# Editing an antibody Fv against a YruB-family glutaredoxin-like protein

The target is a YruB-family glutaredoxin-like protein: MTESSVQNQASEISTVKVYSTPVCPYCQMAKDFLKKNNIAYQEIDVSKNEQSFQEMVQRSGQMGVPVLDVKGTIVVGFNRRAIAQLLDIQLDL

The starting Fv, numbered sequentially along each chain: VH: EVQLVESGGGLVQPGGSLRLSCAASGYTFSDYAIHWVRQAPGKGLEWIGGINPRFGITIFSPKFKGRFTISADTSKNTAYLQMNSLRAEDTAVYYCARELYVSYFDYWGQGTLVTVSS VL: DIQMTQSPSSLSASVGDRVTITCRASSSEIVFPVHWYQQKPGKAPKLLIYSDSYLQSGVPSRFSGSRSGTDFTLTISSLQPEDFATYYCQQSYRYSTFGQGTKVEIK

Predicted starting complex, target first:
């Protein structure tokens, strides 16, 4: 196994994923929250890809966006407090 | 304005079948899921299942084990609930509801009554 | 599967009272939002609160929602005559599940 191959696997494992559609204001809110806190994420547009939509449904048990995969934990909807807890982000009270 | 109108309810004998319709208007039908929720007389809300009209992908409560199927016709902006092998306990008001982005149901129809009785 | 246990099943209150209704999720391992609906007799449910605490458009500000761990609450700060109804919580993690309902009656 090469050094490059090991680096790629680690990078892919550590990403946050955001399942979204273009017409989803709460998806934008979730993405804006991640950007504000300097969290890299992979956006998965489920509106145009049946396989991606099916993957989201299999992982979340429901069909709505956004769905976030935060280090392997599925977060349904834009739950700012839950995302912050999973990412060790301190929220202002 | 977003509207959902259910139809197709009525009286049916045990073992019979019935197809309910949910006609949608006021938004882009294929962009949102449609769900079916029922409520037996004097009882609470029970989720049945839903469909993404764009891809035809469905999800169901395990309780309904293939007795019910959900489909959609995007040319008619209409979702359907096909109910088979009906039993007395399937007597309920059947609602359709639109799913807005975060798995909640922001618009509901007024419901259609299904009565399963001899 | 996640079960939502709603309490109380019914309550009696007077106009002006503060009313609190609770849903408890059966598991804390999965992070998910809870939504709240109001239903009046003979009518379809109406969305009140989505994603724990956000007010749906047109819902009076006397309604609020909150979350603490697996406990989710709906609060009516000053009960009005039009608030006598049945209230349901909902989660949709793997399968949509409604609480059993709380009937709010006039005292």
């Amino acid at each position: 196994m090469t050094e490059s191959s090991v680096q790629n696997q680690a990078s892919e494992i550590s990403t946050v994923k955001v399942y979204s559609t273009p017409v989803c204001p709460y998806c934008q809110m979730a993405k804006d929250f991640l950007k504000k806190n300097n969290i890299a994420y992979q956006e998965i547009d489920v509106s145009k890809n049946e396989q991606s939509f099916q993957e989201m449904v299999q992982r979340s048990g429901q069909m709505g966006v956004p769905v976030l995969d935060v280090k392997g934990t599925i977060v349904v909807g834009f739950n700012r407090r839950a995302i912050a807890q999973l990412l060790d982000i301190q929220l202002d009270l | 304005e977003v509207q959902l109108v259910e139809s197709g309810g009525g009286l049916v004998q045990p073992g019979g079948s019935l197809r309910l319709s949910c006609a949608a208007s006021g938004y882009t039908f294929s962009d949102y899921a449609i769900h079916w929720v029922r409520q037996a007389p004097g009882k609470g809300l029970e989720w049945i299942g839903g469909i993404n009209p764009r891809f035809g992908i469905t999800i169901f409560s395990p309780k309904f084990k293939g007795r019910f199927t959900i489909s959609a016709d995007t040319s008619k902006n209409t979702a359907y609930l096909q109910m088979n092998s009906l039993r007395a306990e399937d007597t309920a008001v059947y609602y359709c509801a639109r799913e807005l982005y975060v798995s909640y149901f922001d618009y509901w129809g007024q419901g259609t009554l299904v009565t399963v009785s001899s | 599967d996640i079960q939502m246990t709603q309490s109380p099943s019914s309550l009696s209150a007077s106009v002006g009272d503060r009313v609190t209704i609770t849903c408890r999720a059966s598991s804390s391992e999965i992070v998910f939002p809870v939504h709240w609906y109001q239903q009046k007799p003979g009518k379809a449910p109406k969305l009140l609160i989505y994603s724990d605490s956000y007010l749906q458009s047109g819902v009076p500000s006397r309604f609020s929602g909150s979350r603490s761990g697996t406990d989710f609450t709906l609060t009516i700060s000053s009960l009005q005559p039009e608030d006598f109804a049945t209230y349901y919580c909902q989660q949709s993690y793997r399968y949509s599940t409604f609480g059993q309902g709380t009937k709010v009656e006039i005292k």

All structures and binding effects here are computed estimates, untested by experiment.

## Heavy G50R and light Y54F

Problem: What do an arginine in CDR-H2 and one less hydroxyl in CDR-L2 do?

Solution: Computed binding goes down. Heavy G50 originally grazes target M63, while light Y54 has no lasting contact. The variant cannot be placed reliably, so contacts cannot explain the loss.

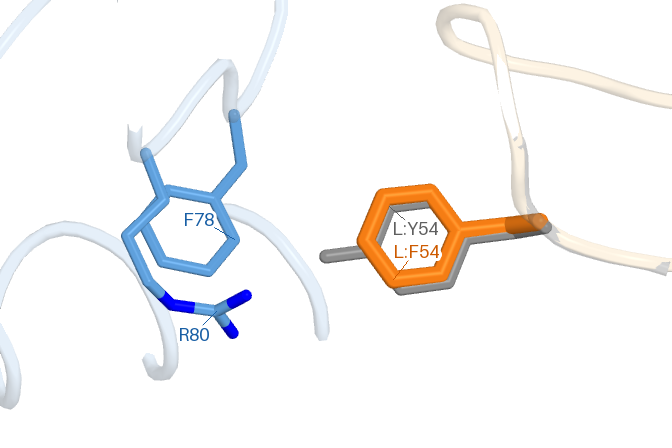
Light Y54F is overlaid on the parent pose near target F78 and R80, with the old side chain gray, the new orange and target residues blue. These views use one predicted model apiece and draw its polar contacts as dashes; only those that persist from model to model count as bonds in the text.

## Heavy I57F/Y101F

Problem: Does phenylalanine suit these CDR-H2 and CDR-H3 positions?

Solution: The pair is predicted to be advantageous and enters the parent sequence. Heavy F57 keeps target F53 and Q54 and trades E50 for V57, a more hydrophobic partner. Heavy F101 retains target C24, P25 and Y26 and adds packing against V23 and V65, though a backbone hydrogen bond to V65 is absent here. Both rings plausibly cover more nonpolar surface.

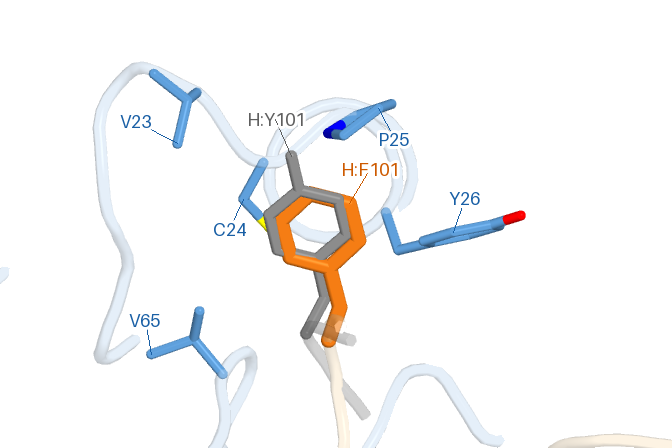
Heavy Y101F sits among target V23, C24, P25, Y26 and V65.

## Heavy H35M/N52E

Problem: How do methionine in CDR-H1 and glutamate in CDR-H2 fare?

Solution: Computed binding falls sharply. Heavy M35 presses on target M63, which the histidine only brushed, and heavy E52 adds M63 to its existing F53 contact. However, heavy E99 loses its hydrogen bond to the target G64 backbone. Burying a charge against two hydrophobic residues may be costly, although neither edit is tested alone.

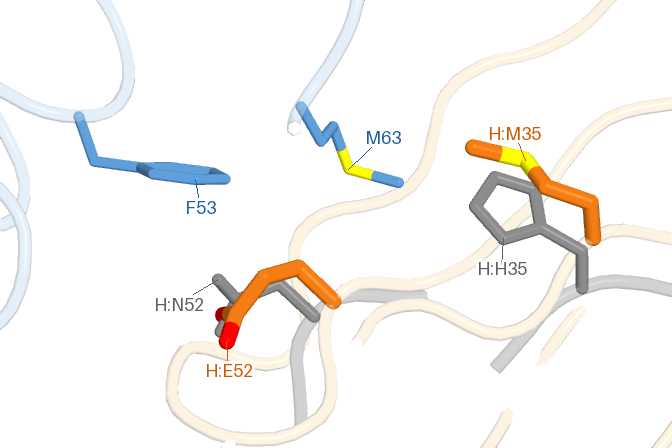
Heavy H35M/N52E appears with target F53 and M63.

## Heavy L100G and light Y95G

Problem: What happens when CDR-H3 and CDR-L3 each give up a side chain?

Solution: The variant is more likely to bind, by the model, and becomes the parent sequence. Light Y95 hardly reached target G61, whereas light G95 bonds to it backbone to backbone, and light Y93 now rests there too. Heavy position 100 has no persistent contact either way. Glycine may let the light loop settle closer.

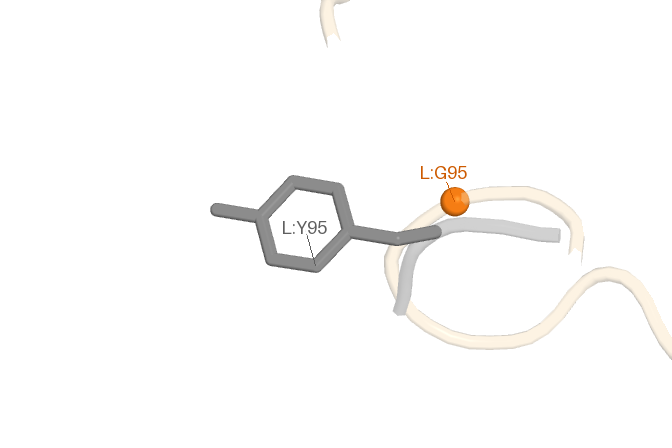
Light Y95G is shown with no target residue near enough to draw.

## Heavy F101W and light I30R/V31S

Problem: What comes of a larger CDR-H3 ring and a more polar CDR-L1?

Solution: Computed binding is essentially unchanged, and the parent sequence stays. Heavy W101 covers the same target residues as phenylalanine, without the backbone bond to target V65 seen in the current parent model. Light R30 loosens its contact with target I74, while light S31 keeps the backbone bond to target V76 but loses the one to I74. Tryptophan appears to fit, with no evident benefit.

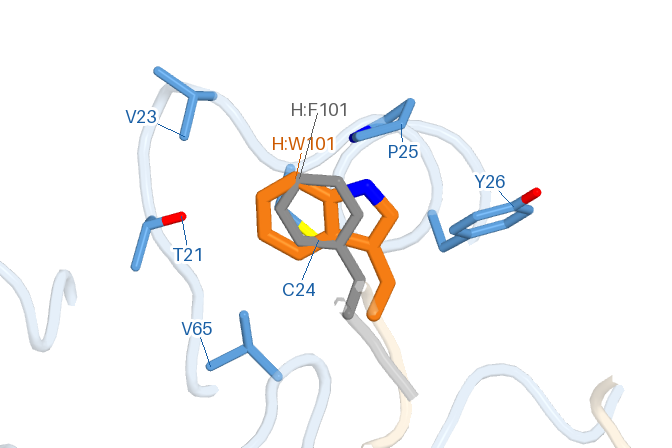
Heavy F101W faces target V23, C24, P25, Y26 and V65.

## Heavy N52M/E99L/V102M

Problem: How do methionines in CDR-H2 and CDR-H3 combine with leucine in place of a CDR-H3 acid?

Solution: They are predicted to stabilize the complex, and all three are kept. Heavy M52 stays on target F53. Heavy L99 exchanges a hydrogen bond to the target G64 backbone for packing on M63. Where valine touched only target Y26, heavy M102 also reaches P66, G77 and F78 and makes a backbone bond with V65. Broader hydrophobic coverage probably outweighs the lost bond.

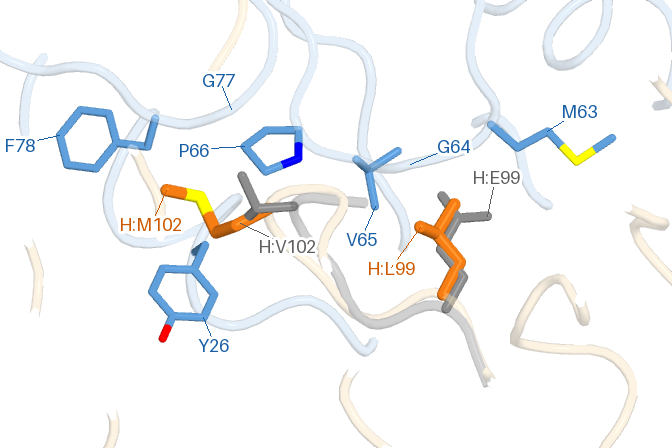
Heavy E99L/V102M is drawn with target Y26, M63 through P66, G77 and F78.

## Heavy M102P/S103Y and light S92Y

Problem: What follows from a proline in CDR-H3 and new tyrosines there and in CDR-L3?

Solution: The combination is predicted to be severely damaging. Heavy P102 keeps only target Y26 and, lacking an amide hydrogen, cannot donate a backbone bond to V65. Neighboring heavy F101 loses target P25 and Y26. Both tyrosines make more contact around target Q62 than the serines did, but this apparently cannot repay the disruption.

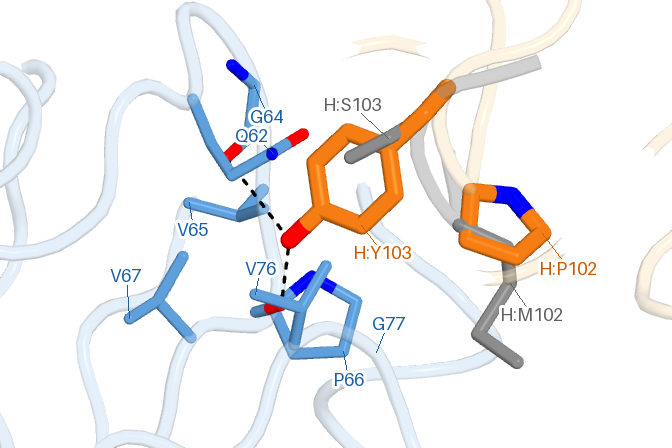
Heavy M102P/S103Y appears beside target Q62, G64 through V67, V76 and G77.

## Heavy I51L and light Y50E

Problem: Do a conservative CDR-H2 swap and a light framework glutamate matter?

Solution: They are predicted to be tolerated, but are not carried forward. Heavy position 51 skims target M63 with either residue. Light E50 gives up the tyrosine's hydrogen bond and close packing with target Y26, suggesting that these contacts are dispensable.

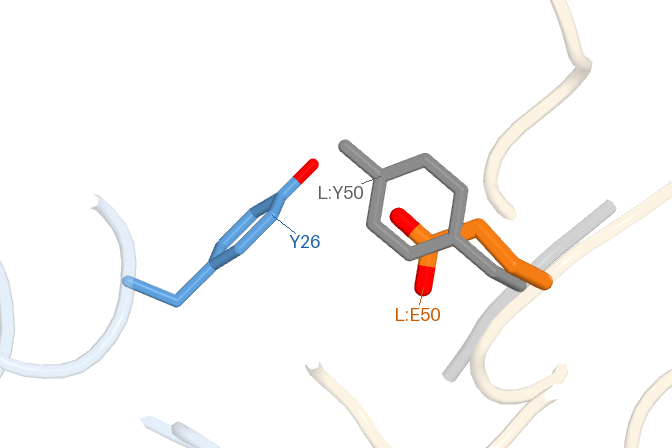
Light Y50E is shown next to target Y26.

## Heavy F101L and light R94Y

Problem: What if CDR-H3 loses a ring while CDR-L3 gains one?

Solution: By the model, this variant is far less likely to bind. Heavy L101 holds target C24 and Y26 but lets go of V23, P25 and V65. Light Y94 rests on target G61, which arginine only grazed. Leucine seems too small to span the patch, though the light edit may share the blame.

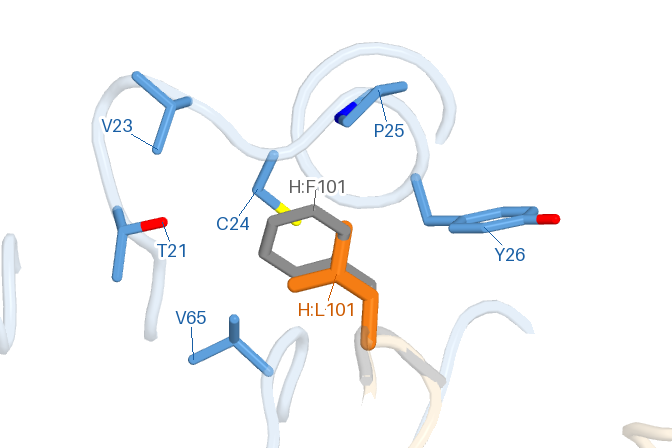
Heavy F101L is viewed against target V23, C24, P25, Y26 and V65.

## Heavy F55D and light V31A/F32V

Problem: How does an acid in CDR-H2 work alongside smaller CDR-L1 side chains?

Solution: The edits are predicted to destabilize the complex. Heavy F55 lay across target S47, N49, E50 and F53; aspartate keeps only E50, whose like charge probably repels it. Light A31 loses backbone bonds to target I74 and V76, and light V32 loses a faint V76 contact.

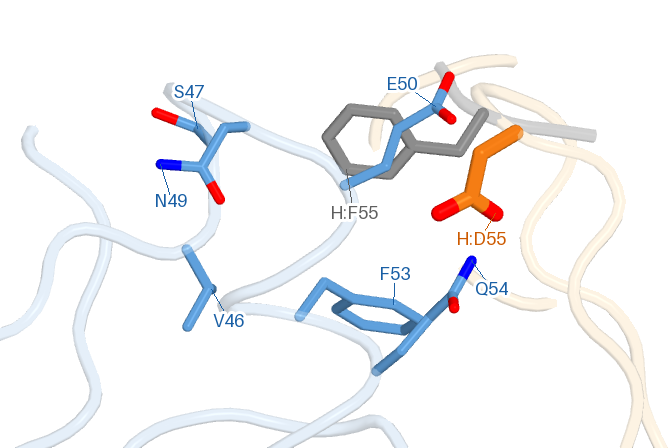
Heavy F55D appears with target S47, N49, E50 and F53.

## Heavy M102T and light S51Y

Problem: What does threonine in CDR-H3 do when paired with tyrosine in CDR-L2?

Solution: Computed binding declines. Heavy T102 preserves the target Y26 contact and V65 backbone bond but no longer reaches P66, G77 or F78. Light position 51, previously free, now meets target G77, F78 and N79. Those additions seem a poor substitute for methionine's reach.

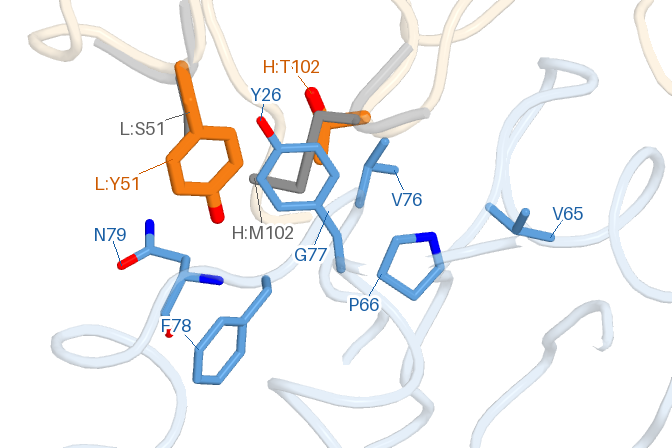
Heavy M102T and light S51Y are shown with target Y26, V65, P66 and V76 through N79.

## Heavy I59L/Y104P and light E29L

Problem: How do leucines in CDR-H2 and CDR-L1 fare with a proline in CDR-H3?

Solution: Computed binding goes up, making this the parent sequence. Heavy L59 keeps target M63 and adds V57. Heavy P104 sheds a marginal contact with target Y26, and light L29 gains glancing ones with target T73 and I74. Heavy H35 also closes on target M63, and light F32 on target V76, so the benefit may come from snugger packing overall.

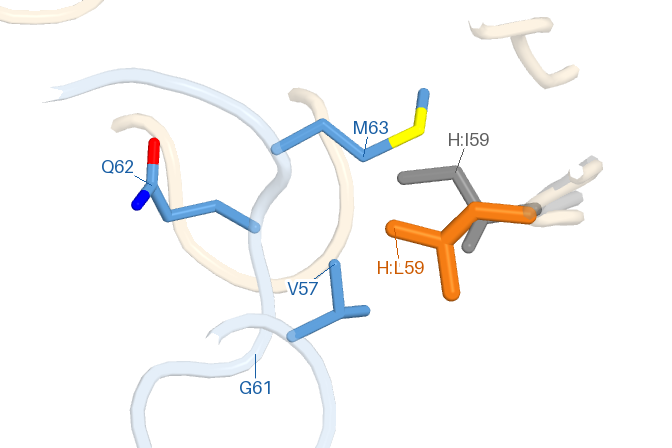
Heavy I59L sits near target V57, G61, Q62 and M63.

## Heavy S103R and light Y50A/R94Y

Problem: What results from arginine in CDR-H3, alanine in the light framework and tyrosine in CDR-L3?

Solution: Binding becomes less likely in the model. Heavy R103 replaces serine's hydrogen bond to target Q62 with bonds along the S60 to G64 loop, but heavy H35 and L59 lose target M63. Light A50 leaves target Y26, and light Y94 loses a backbone bond to target G61. The new polar bonds may not cover the cost of burying arginine and disturbing its neighbors.

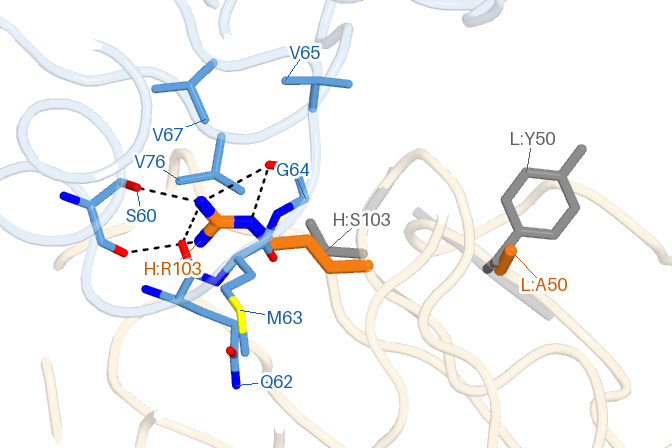
Heavy S103R and light Y50A appear with target S60, Q62, M63, G64 and V76.

## Heavy G50V/R54W and light S92E

Problem: How does the target respond to a more hydrophobic CDR-H2 and an acid in CDR-L3?

Solution: The model predicts strong destabilization. Heavy V50 presses on target M63, which glycine merely brushed, while heavy H35 loses that contact and heavy M102 loses target P66. Heavy W54 and light E92 loosen their packing on target S47 and Q62, respectively. Crowding or a poorly placed charge could be responsible.

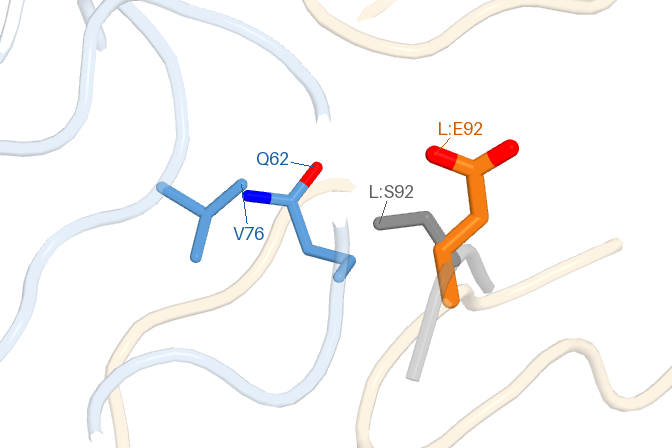
Light S92E is drawn beside target Q62 and V76.

## Heavy M52V/L59N and light G95A

Problem: What do valine and asparagine in CDR-H2 do, together with alanine in CDR-L3?

Solution: The set is predicted to be damaging. Heavy V52 keeps target F53 and adds M63, but heavy N59 only skims target V57 and M63, which leucine covered. Light A95 loses a slight contact with target G61. A polar amide is probably a poor partner for the hydrophobic pair.

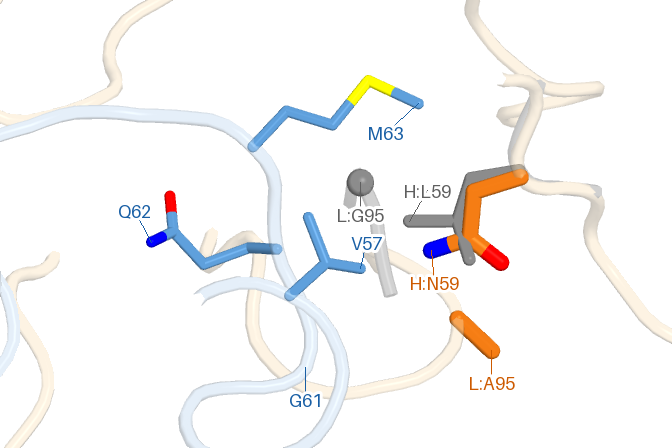
Heavy L59N and light G95A are shown with target V57, G61, Q62 and M63.

## Heavy R54Y/F55Y and light P33I

Problem: Do two tyrosines suit CDR-H2 when isoleucine replaces a CDR-L1 proline?

Solution: Computed binding drops. Heavy Y55 hydrogen-bonds to the backbone of target V46 and N49, but both edited heavy positions lose close packing on target S47. Light I33 keeps target V76 and adds N79, while light I30 and V31 lose their hold on target I74. The proline may help shape that loop.

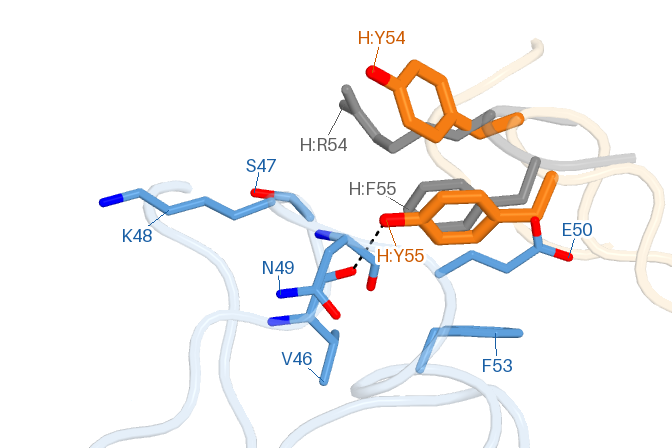
Heavy R54Y/F55Y faces target V46 through E50 and F53.

## Heavy R54G/F55L

Problem: What happens when the same two CDR-H2 side chains shrink?

Solution: Computed binding holds about level, and the parent sequence is retained. Both positions leave target S47, while heavy L55 keeps target E50 and F53 and swaps N49 for K48. Leucine appears sufficient here, and the arginine seems to contribute little.

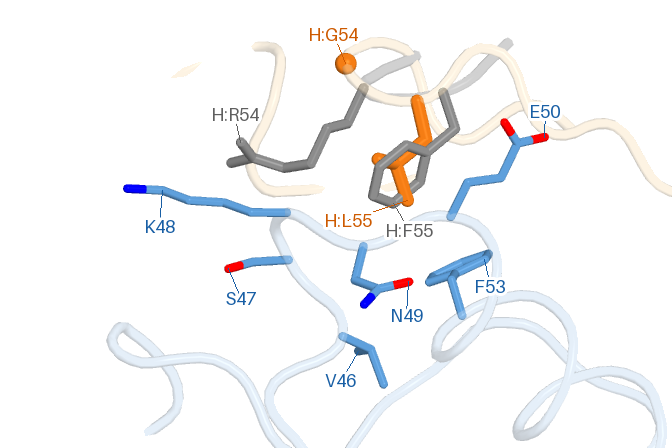
Heavy R54G/F55L appears alongside target V46 through E50 and F53.

## The final design: heavy N52M/I57F/I59L/E99L/L100G/Y101F/V102M/Y104P and light E29L/Y95G

The best design has a confidently modeled interface and is predicted to be far more likely to bind than the start.

Its sequence: VH: EVQLVESGGGLVQPGGSLRLSCAASGYTFSDYAIHWVRQAPGKGLEWIGGIMPRFGFTLFSPKFKGRFTISADTSKNTAYLQMNSLRAEDTAVYYCARLGFMSPFDYWGQGTLVTVSS VL: DIQMTQSPSSLSASVGDRVTITCRASSSLIVFPVHWYQQKPGKAPKLLIYSDSYLQSGVPSRFSGSRSGTDFTLTISSLQPEDFATYYCQQSYRGSTFGQGTKVEIK

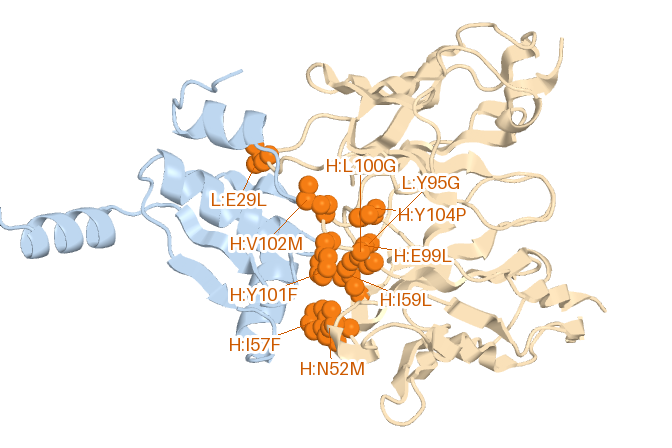
The final complex shows the target in pale blue, the binder in pale orange and the changed side chains as orange spheres.

## What this target wants from a binder

Because the edits come in groups, preferences at single positions are inferences. The predictions favor a hydrophobic CDR-H3, with an aromatic ring at heavy 101 over target V23, C24, P25 and V65. At heavy 102 they favor a long, flexible methionine that reaches target P66, G77 and F78 while its backbone bonds to V65.

They also favor nonpolar side chains at heavy 52, 55, 57, 59 and 99, around target F53, V57 and M63. The light chain supplies backbone hydrogen bonds, from light V31 to target I74 and V76, and from CDR-L3 to target G61, apparently helped by glycine at light 95.

The modeled losses argue against acids near target E50 or F53, shorter side chains at heavy 101 or 102, a polar residue at heavy 59, and added bulk at heavy 50 or 103. Extra hydrogen bonds do not appear to rescue variants that give up this packing and backbone pairing.